Side chains at the interface of a minibinder and a bacterial restriction endonuclease

Our starting design is a 93-residue minibinder that lays two helices against a restriction endonuclease from bacteria, on a surface made largely of loops.

The target: MNAKISEFRDGIFALRTRRFGTVAELMIQHLINASKGKNQFHDLYDEAEGKRIEVKFSTVMKANDAKINDKNIIEQCAKATLAKRAMRTDEIKENDFDCNIQQVKRKEFDLLYYGLFFADKIAIFKIDSSDILNCFGYSDFQHKGNEGEGQFHLNPLSIDYHLNNHFVEWLSYEDLYNLFTP

The starting design: SLLRLAFDVMEKIFFYVKDYFNELGGEKARKDKMKVYRILTALLFEFLNETNNNPSMEDIMELVKKVMEALPKYMSKEAVAELLKQVMEKINQ

Computed backbone of the complex, before any changes:
Amino acid sequence: MNAKISEFRDGIFALRTRRFGTVAELMIQHLINASKGKNQFHDLYDEAEGKRIEVKFSTVMKANDAKINDKNIIEQCAKATLAKRAMRTDEIKENDFDCNIQQVKRKEFDLLYYGLFFADKIAIFKIDSSDILNCFGYSDFQHKGNEGEGQFHLNPLSIDYHLNNHFVEWLSYEDLYNLFTP
Amino acid sequence: SLLRLAFDVMEKIFFYVKDYFNELGGEKARKDKMKVYRILTALLFEFLNETNNNPSMEDIMELVKKVMEALPKYMSKEAVAELLKQVMEKINQ
Repeated sequence: MNAKISEFRDGIFALRTRRFGTVAELMIQHLINASKGKNQFHDLYDEAEGKRIEVKFSTVMKANDAKINDKNIIEQCAKATLAKRAMRTDEIKENDFDCNIQQVKRKEFDLLYYGLFFADKIAIFKIDSSDILNCFGYSDFQHKGNEGEGQFHLNPLSIDYHLNNHFVEWLSYEDLYNLFTP
Repeated sequence: SLLRLAFDVMEKIFFYVKDYFNELGGEKARKDKMKVYRILTALLFEFLNETNNNPSMEDIMELVKKVMEALPKYMSKEAVAELLKQVMEKINQ
């Protein structure tokens, strides 16, 4: 991955939640030629199929639960940088992670595009709202949510199930970059 | 559905294992955690393949048995017994 594409990827990982969500929406919009959502309850609209689309992605960071003390403070601070924490796909078997896909308002969309931004490439998944209740690890309730405002986790236990059952494609950061360049 | 119950059981086991090794801390605990994760994943996929995603309660109980037989290599007998208790409470809800 060249320096320009690496800078683009690093920028994506640095975005706060709302702006990161917009990148994911624009990515899916351009990949499937969708229009913007018709109202505040879904992100995109597929005009050809008449489907309301929700988009939910997360970056993948290596978990680190080590307590900081006077013996390890320099090492722990050095590990805390975004570049050190961002997980590559070849690190999944050696590093813990937990990406909680939240606010899954299954009654407000027909199709969910979801996935993971790894350090090296992007996993894109898709599921019909009619299938979401049977999605691995799906809970139809969040803390203060109503019925149909659920969540599920992408983690070492579940990731292979999603890859085998809901996978669309791997997207490179070069391909993502090129969606937005003339 | 019984498939959903199996998923809920495996997720409970996963988070219990995660919390157990995170509380222990250190590099050995981290490595053992990742080994147990791989075992849990392998058992889950074997279960899904053998049942063709349509498990019976007997299939779920066999999956639980296989998990509980694998864990004592990495976790204390007391922790495994407590996990089994919690798993059985979930199954019997």

On the binder's first helix, F7 rests on target F136 and Y161, and F14 covers target N155, P156 and L157. The second helix runs from the target's polar K93 to D96 loop across to its D160 and Y161. The structures and binding effects that follow, however reasonable, are computed and have not been measured. Each variant is made from the best design so far, which we call the parent.

Binder Y37 lies against target D96 and P156 and hydrogen-bonds to D96. Does Y37L confer improved recognition of the target? No, predicted recognition worsens sharply. The leucine only grazes D96, and binder L48 loses its packing against target Y161. Leucine probably lacks both the ring needed to cover this spot and the hydroxyl needed to engage the aspartate.

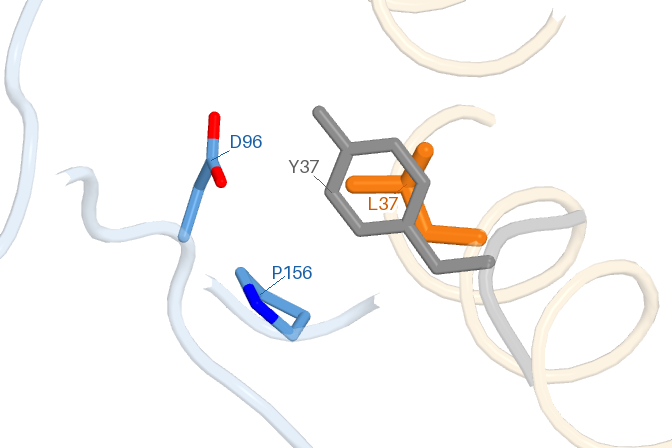
Y37L beside target D96 and P156, with the old side chain in gray, the new one in orange and target residues in blue. Dashes in these pictures mark polar contacts in a single prediction; the text counts only contacts that most of the models share.

Binder R4 hydrogen-bonds to the backbone of target L133 and Y138, F15 leans on target H153, and L44 on target F136. What do R4E, F15A and L44V do to the strength of the complex? They are predicted to weaken it greatly. V44 still reaches F136, but the backbone bonds and the H153 contact disappear, as does the salt bridge from binder K18 to target D96. New contacts near the binder's N-terminus apparently cannot compensate, though we cannot blame any single replacement.

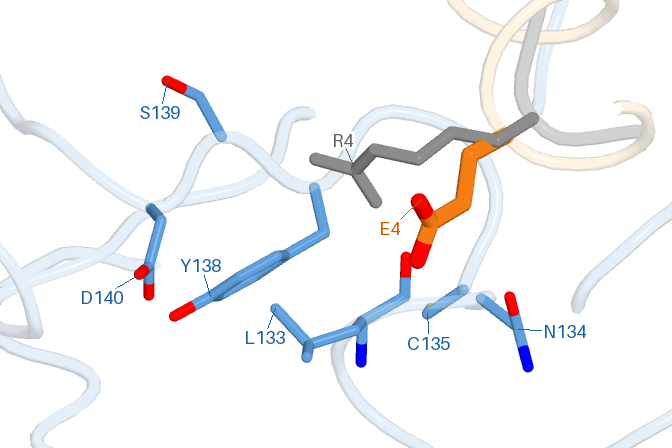
R4E with target L133, N134, Y138 and their neighbours.

Binder F45 sits against target D160 and Y161. Is F45M a gain-of-affinity replacement? Yes, predicted affinity improves, and this variant becomes the parent. Methionine keeps both partners and adds target N164. Binder L44 now also meets target L157, although R4 gives up its bond to target Y138. A flexible chain may follow this target helix better than a rigid ring does.

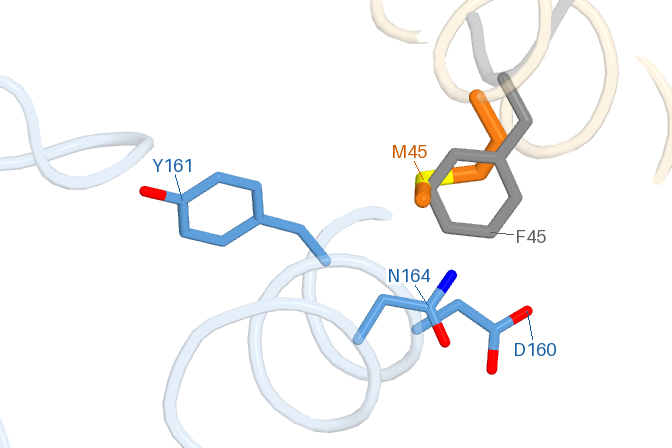
F45M against target D160, Y161 and N164.

Binder E11 skims target F136, G137, H153 and L157, while L44 rests on F136 and L157 and M45 holds the helix we just visited. Do E11W, L44Y and M45N improve recognition? No, modelled recognition is far poorer. The tryptophan spreads over target G137, H153 and nearby residues, but Y44 and N45 hardly reach the target. Added packing on the first helix seems not to repay what the second helix loses.

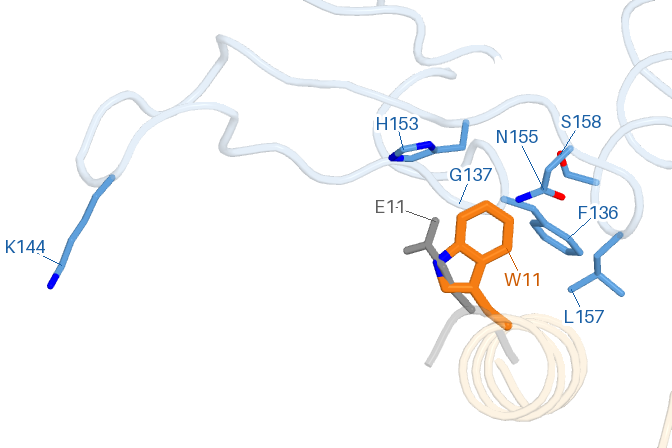
E11W among target G137, H153, N155, L157 and S158.

Binder S1 brushes target N134, F14 covers target N155 to L157, and T41 touches target D160 while bonding to the backbone of P156. How do S1G, F14Y and T41G affect the strength of the complex? Nothing notable happens in the prediction, so the parent stays. Tyrosine packs as phenylalanine did, and the glycines make little or no contact. The threonine's hydrogen bond may therefore be dispensable, unless another replacement masks its loss.

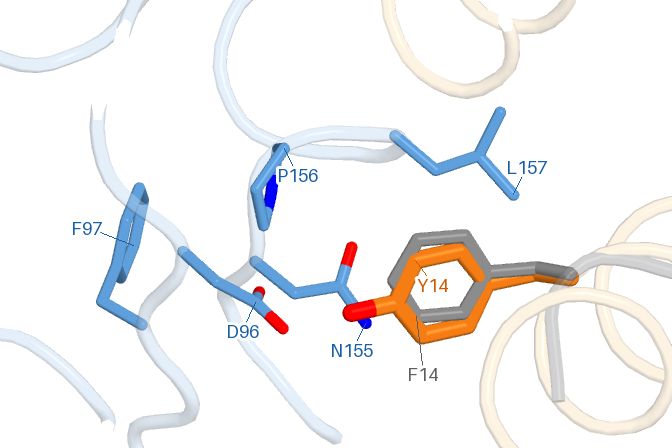
F14Y over target N155, P156 and L157.

Binder L3 has no lasting contact with the target, L40 just reaches target L157, and F14 occupies its usual site. Do L3E, F14Y and L40M bring a gain of affinity? No, they reduce predicted affinity. Yet Y14 adds a hydrogen bond to target D96 and M40 settles on L157, while binder F7 loses touch with target C135. These contacts do not readily explain the decline.

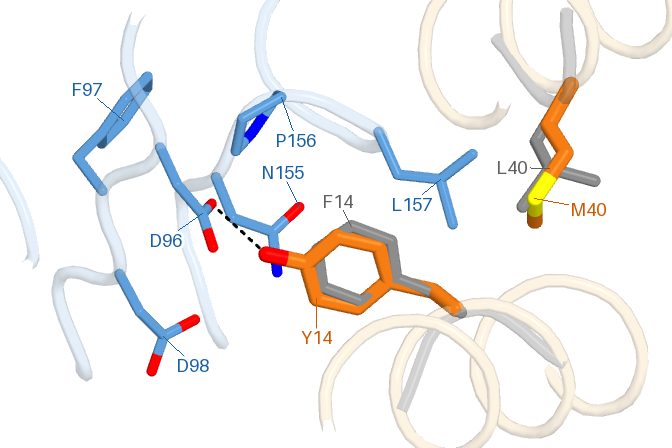
F14Y and L40M near target D96, N155, P156 and L157.

Binder R38 bonds to the backbone of target K93 and forms a salt bridge with target E94. Does R38K help the binder recognize its target? No; computed recognition is essentially unaffected, and we keep the parent. Lysine retains the salt bridge and lies against K93 without the backbone bond. One long cationic side chain seems able to stand in for another here.

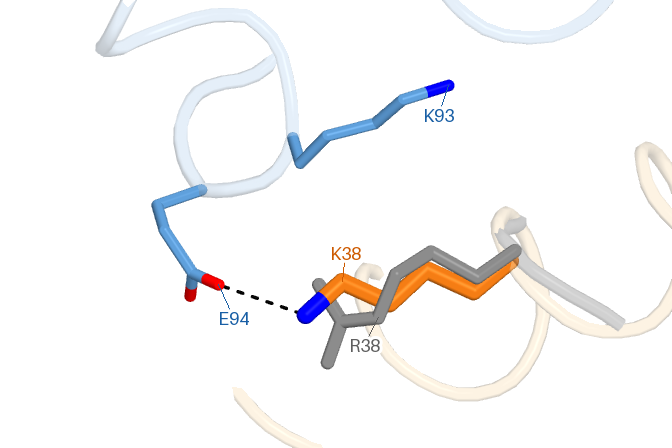
R38K beside target K93 and E94.

Binder E23 makes no stable target contact, whereas F14 and L44 both meet target L157, with L44 also on target F136. What do F14Y, E23A and L44D do to the complex? They weaken it severely in the prediction. Y14 again bonds to target D96, and D44 touches F136 but no longer L157. Since F14Y has appeared in a neutral variant, suspicion falls on placing a carboxylate against a hydrophobic patch, though that change is not isolated.

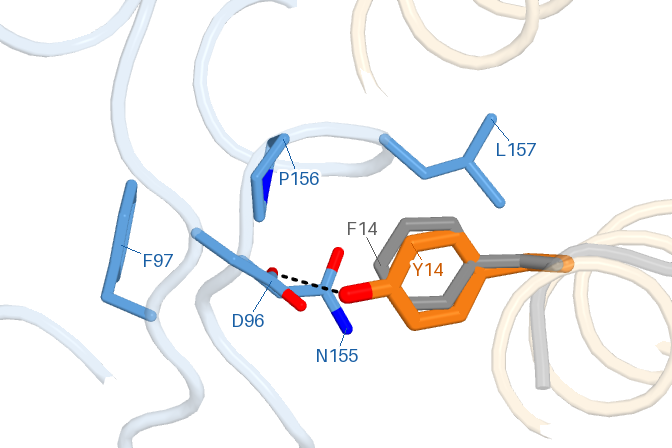
F14Y with target D96, F97 and N155 to L157.

Return to binder Y37, with its ring on target D96 and P156 and its hydrogen bond to D96. Is Y37W a gain-of-affinity replacement? No, expected affinity falls steeply. Tryptophan touches both residues but makes no hydrogen bond, and binder F15, N22 and K33 lose packing contacts. An aromatic ring alone appears insufficient, and the larger one may also unsettle the surrounding fit.

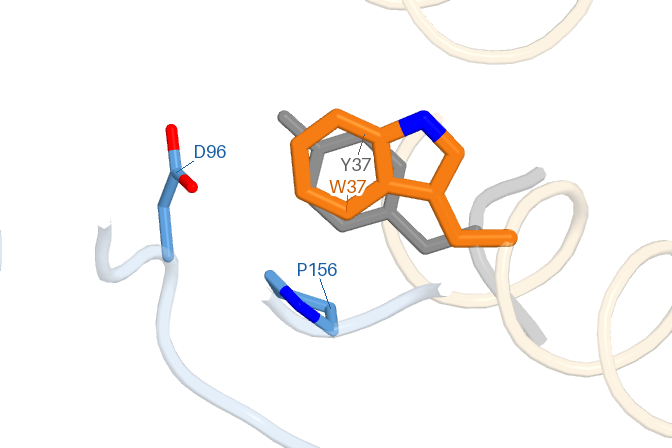
Y37W against target D96 and P156.

Binder L48 makes only glancing contact with target Y161 in the parent. Does L48M confer better recognition? No; predicted recognition stays about level, and the replacement is not kept. Methionine does lie more fully against Y161, but extra contact at this edge of the interface seems to be worth little.

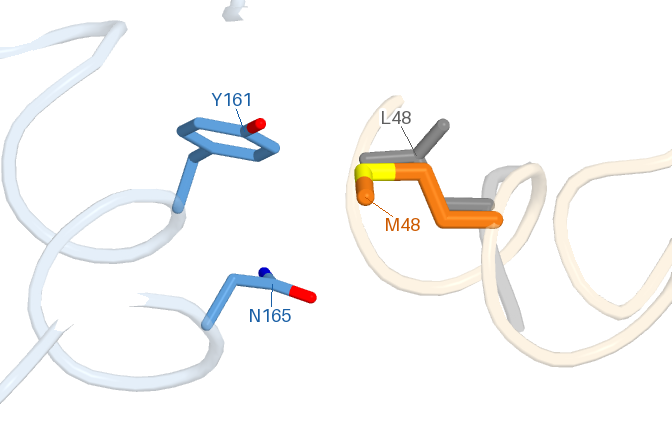
L48M near target Y161 and N165.

Binder F7 nestles against target C135, F136 and Y161, close to where E11 skims the surface and L44 meets target F136 and L157. What happens to the strength of the complex with F7Y, E11I and L44H? The modelled complex becomes much weaker. Y7 bonds to the backbone of target N134 and I11 contacts target F136 and G137, but Y7 leaves Y161 and H44 leaves L157. More polar side chains at positions 7 and 44 may suit this patch poorly, although their effects cannot be separated.

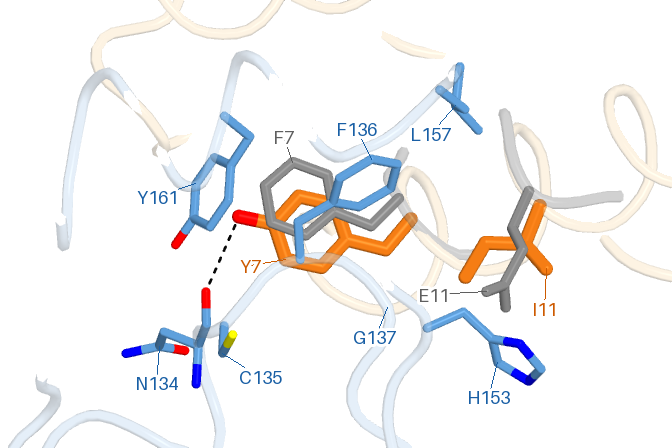
F7Y and E11I with target N134 to G137, L157 and Y161.

Binder R4 now only brushes target L133, N134 and Y138. Binder R38 engages target K93 and E94, and T41 engages target P156 and D160. Do R4M, R38N and T41R together raise affinity? Yes, predicted affinity improves, and all three pass into the new parent. M4 rests on L133 and N134, N38 keeps the K93 backbone bond without the E94 salt bridge, and R41 keeps the P156 backbone bond while pairing with the charge of D160. The new salt bridge and packing are plausible contributors, but the credit belongs to the set.

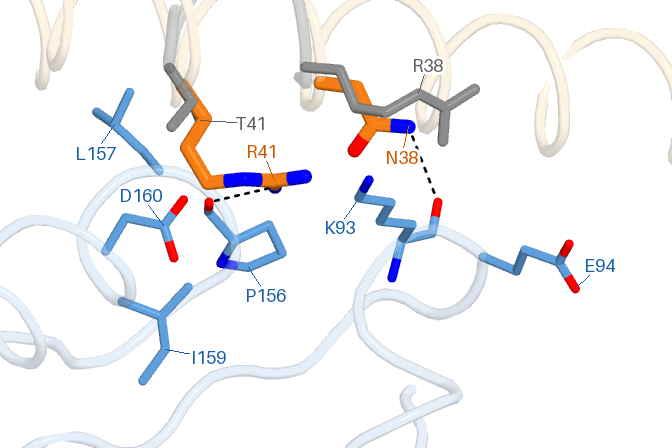
T41R and R38N with target K93, E94, P156 and D160.

In this parent, binder E11 rests on target F136, M34 lies along target E94 to D96, and L44 spans target F136 and L157. Do E11D, M34A and L44G improve recognition of the target? No, computed recognition deteriorates badly. D11 and A34 scarcely reach the surface, G44 has no lasting contact, and binder F7 parts from target Y161. Shortening all three side chains probably leaves the interface underfilled.

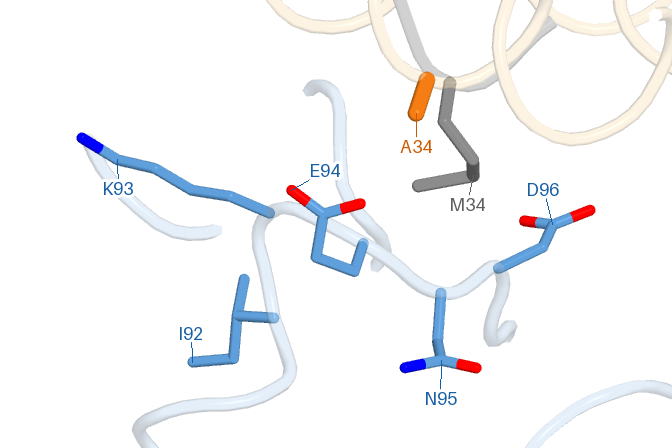
M34A beside target residues I92 to D96.

Binder F15 leans on target H153, Y37 bonds to target D96, and R41 links target P156 and D160. What do F15L, Y37M and R41K do to binding strength? They are expected to lower it greatly. L15 loses H153, M37 packs without a hydrogen bond, and K41 keeps the salt bridge but not the backbone bond. Binder K18 gains a salt bridge to D96 without rescuing the variant. Losing the tyrosine fits our earlier results, though the other replacements may add to the cost.

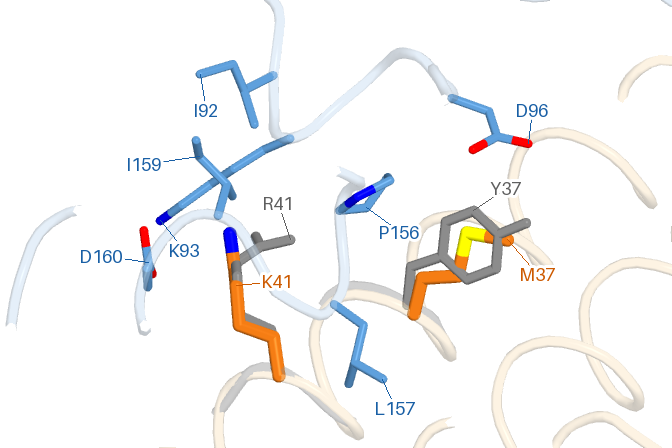
R41K and Y37M near target D96, P156 and D160.

Binder F7 still contacts target C135, F136 and Y161. Is F7E a gain-of-affinity replacement? No, it reduces modelled affinity. Glutamate retains only F136, and binder M4 slips off target N134. A charged side chain is probably a poor substitute for a ring among these aromatic neighbours.

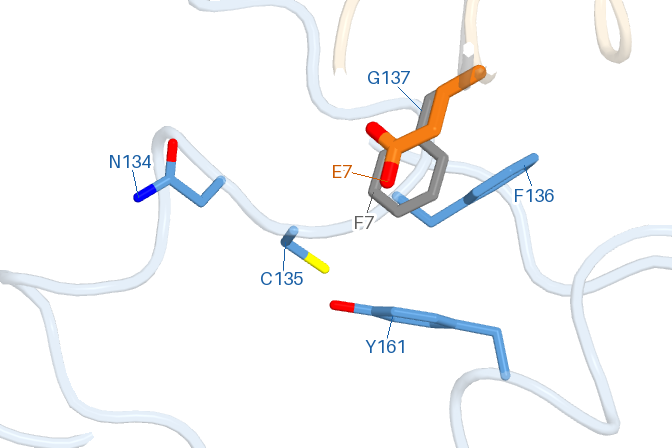
F7E among target C135, F136 and Y161.

Binder L44 remains seated on target F136 and L157. Does L44R confer improved recognition? No, predicted recognition is much worse. Arginine keeps both partners, reaches target Y161 and bonds to the backbone of L157. However, binder M10 loses L157, and binder M45 loses target D160 and Y161. The likely cost is a charge in a hydrophobic site, together with the crowding of useful neighbours.

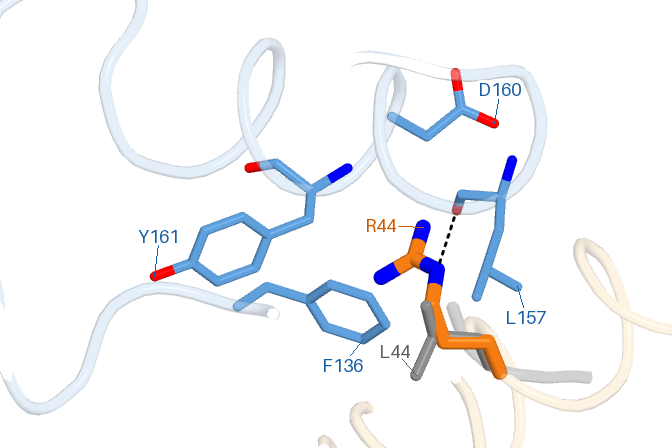
L44R with target F136, L157, D160 and Y161.

The best design overall carries R4M, R38N, T41R and F45M. It is predicted to bind far better than the starting design, and its interface is modelled with confidence.

Its sequence: SLLMLAFDVMEKIFFYVKDYFNELGGEKARKDKMKVYNILRALLMEFLNETNNNPSMEDIMELVKKVMEALPKYMSKEAVAELLKQVMEKINQ

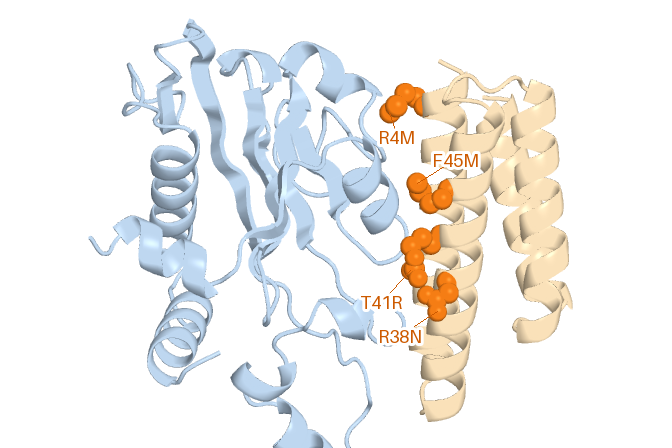
The whole final complex, with the target in pale blue, the binder in pale orange and side chains that differ from the start as orange spheres.

What, then, does this target want from a binder? The predictions favor nonpolar cover for target F136, L157 and Y161, supplied by binder F7, M10 and L44, with methionine preferred over phenylalanine at position 45. They also favor tyrosine at binder position 37, the only side chain tried there that both packs and hydrogen-bonds to target D96.

Around these positions, the favored design keeps rings at binder positions 14 and 15, against target N155 to L157 and H153 respectively, and lays M34 along target E94 to D96, although none of these is tested alone. Binder M4, N38 and R41 are favored as a group, with the arginine facing target D160. Binder positions 38 and 48 tolerate conservative change.

The predictions argue against replacing binder Y37, putting a charge at position 7 or 44, or trimming several packing side chains at once. Every variant lacking L44 fares far worse, though only arginine is tried there by itself. A new contact seems to offer little when it comes at the expense of this central packing.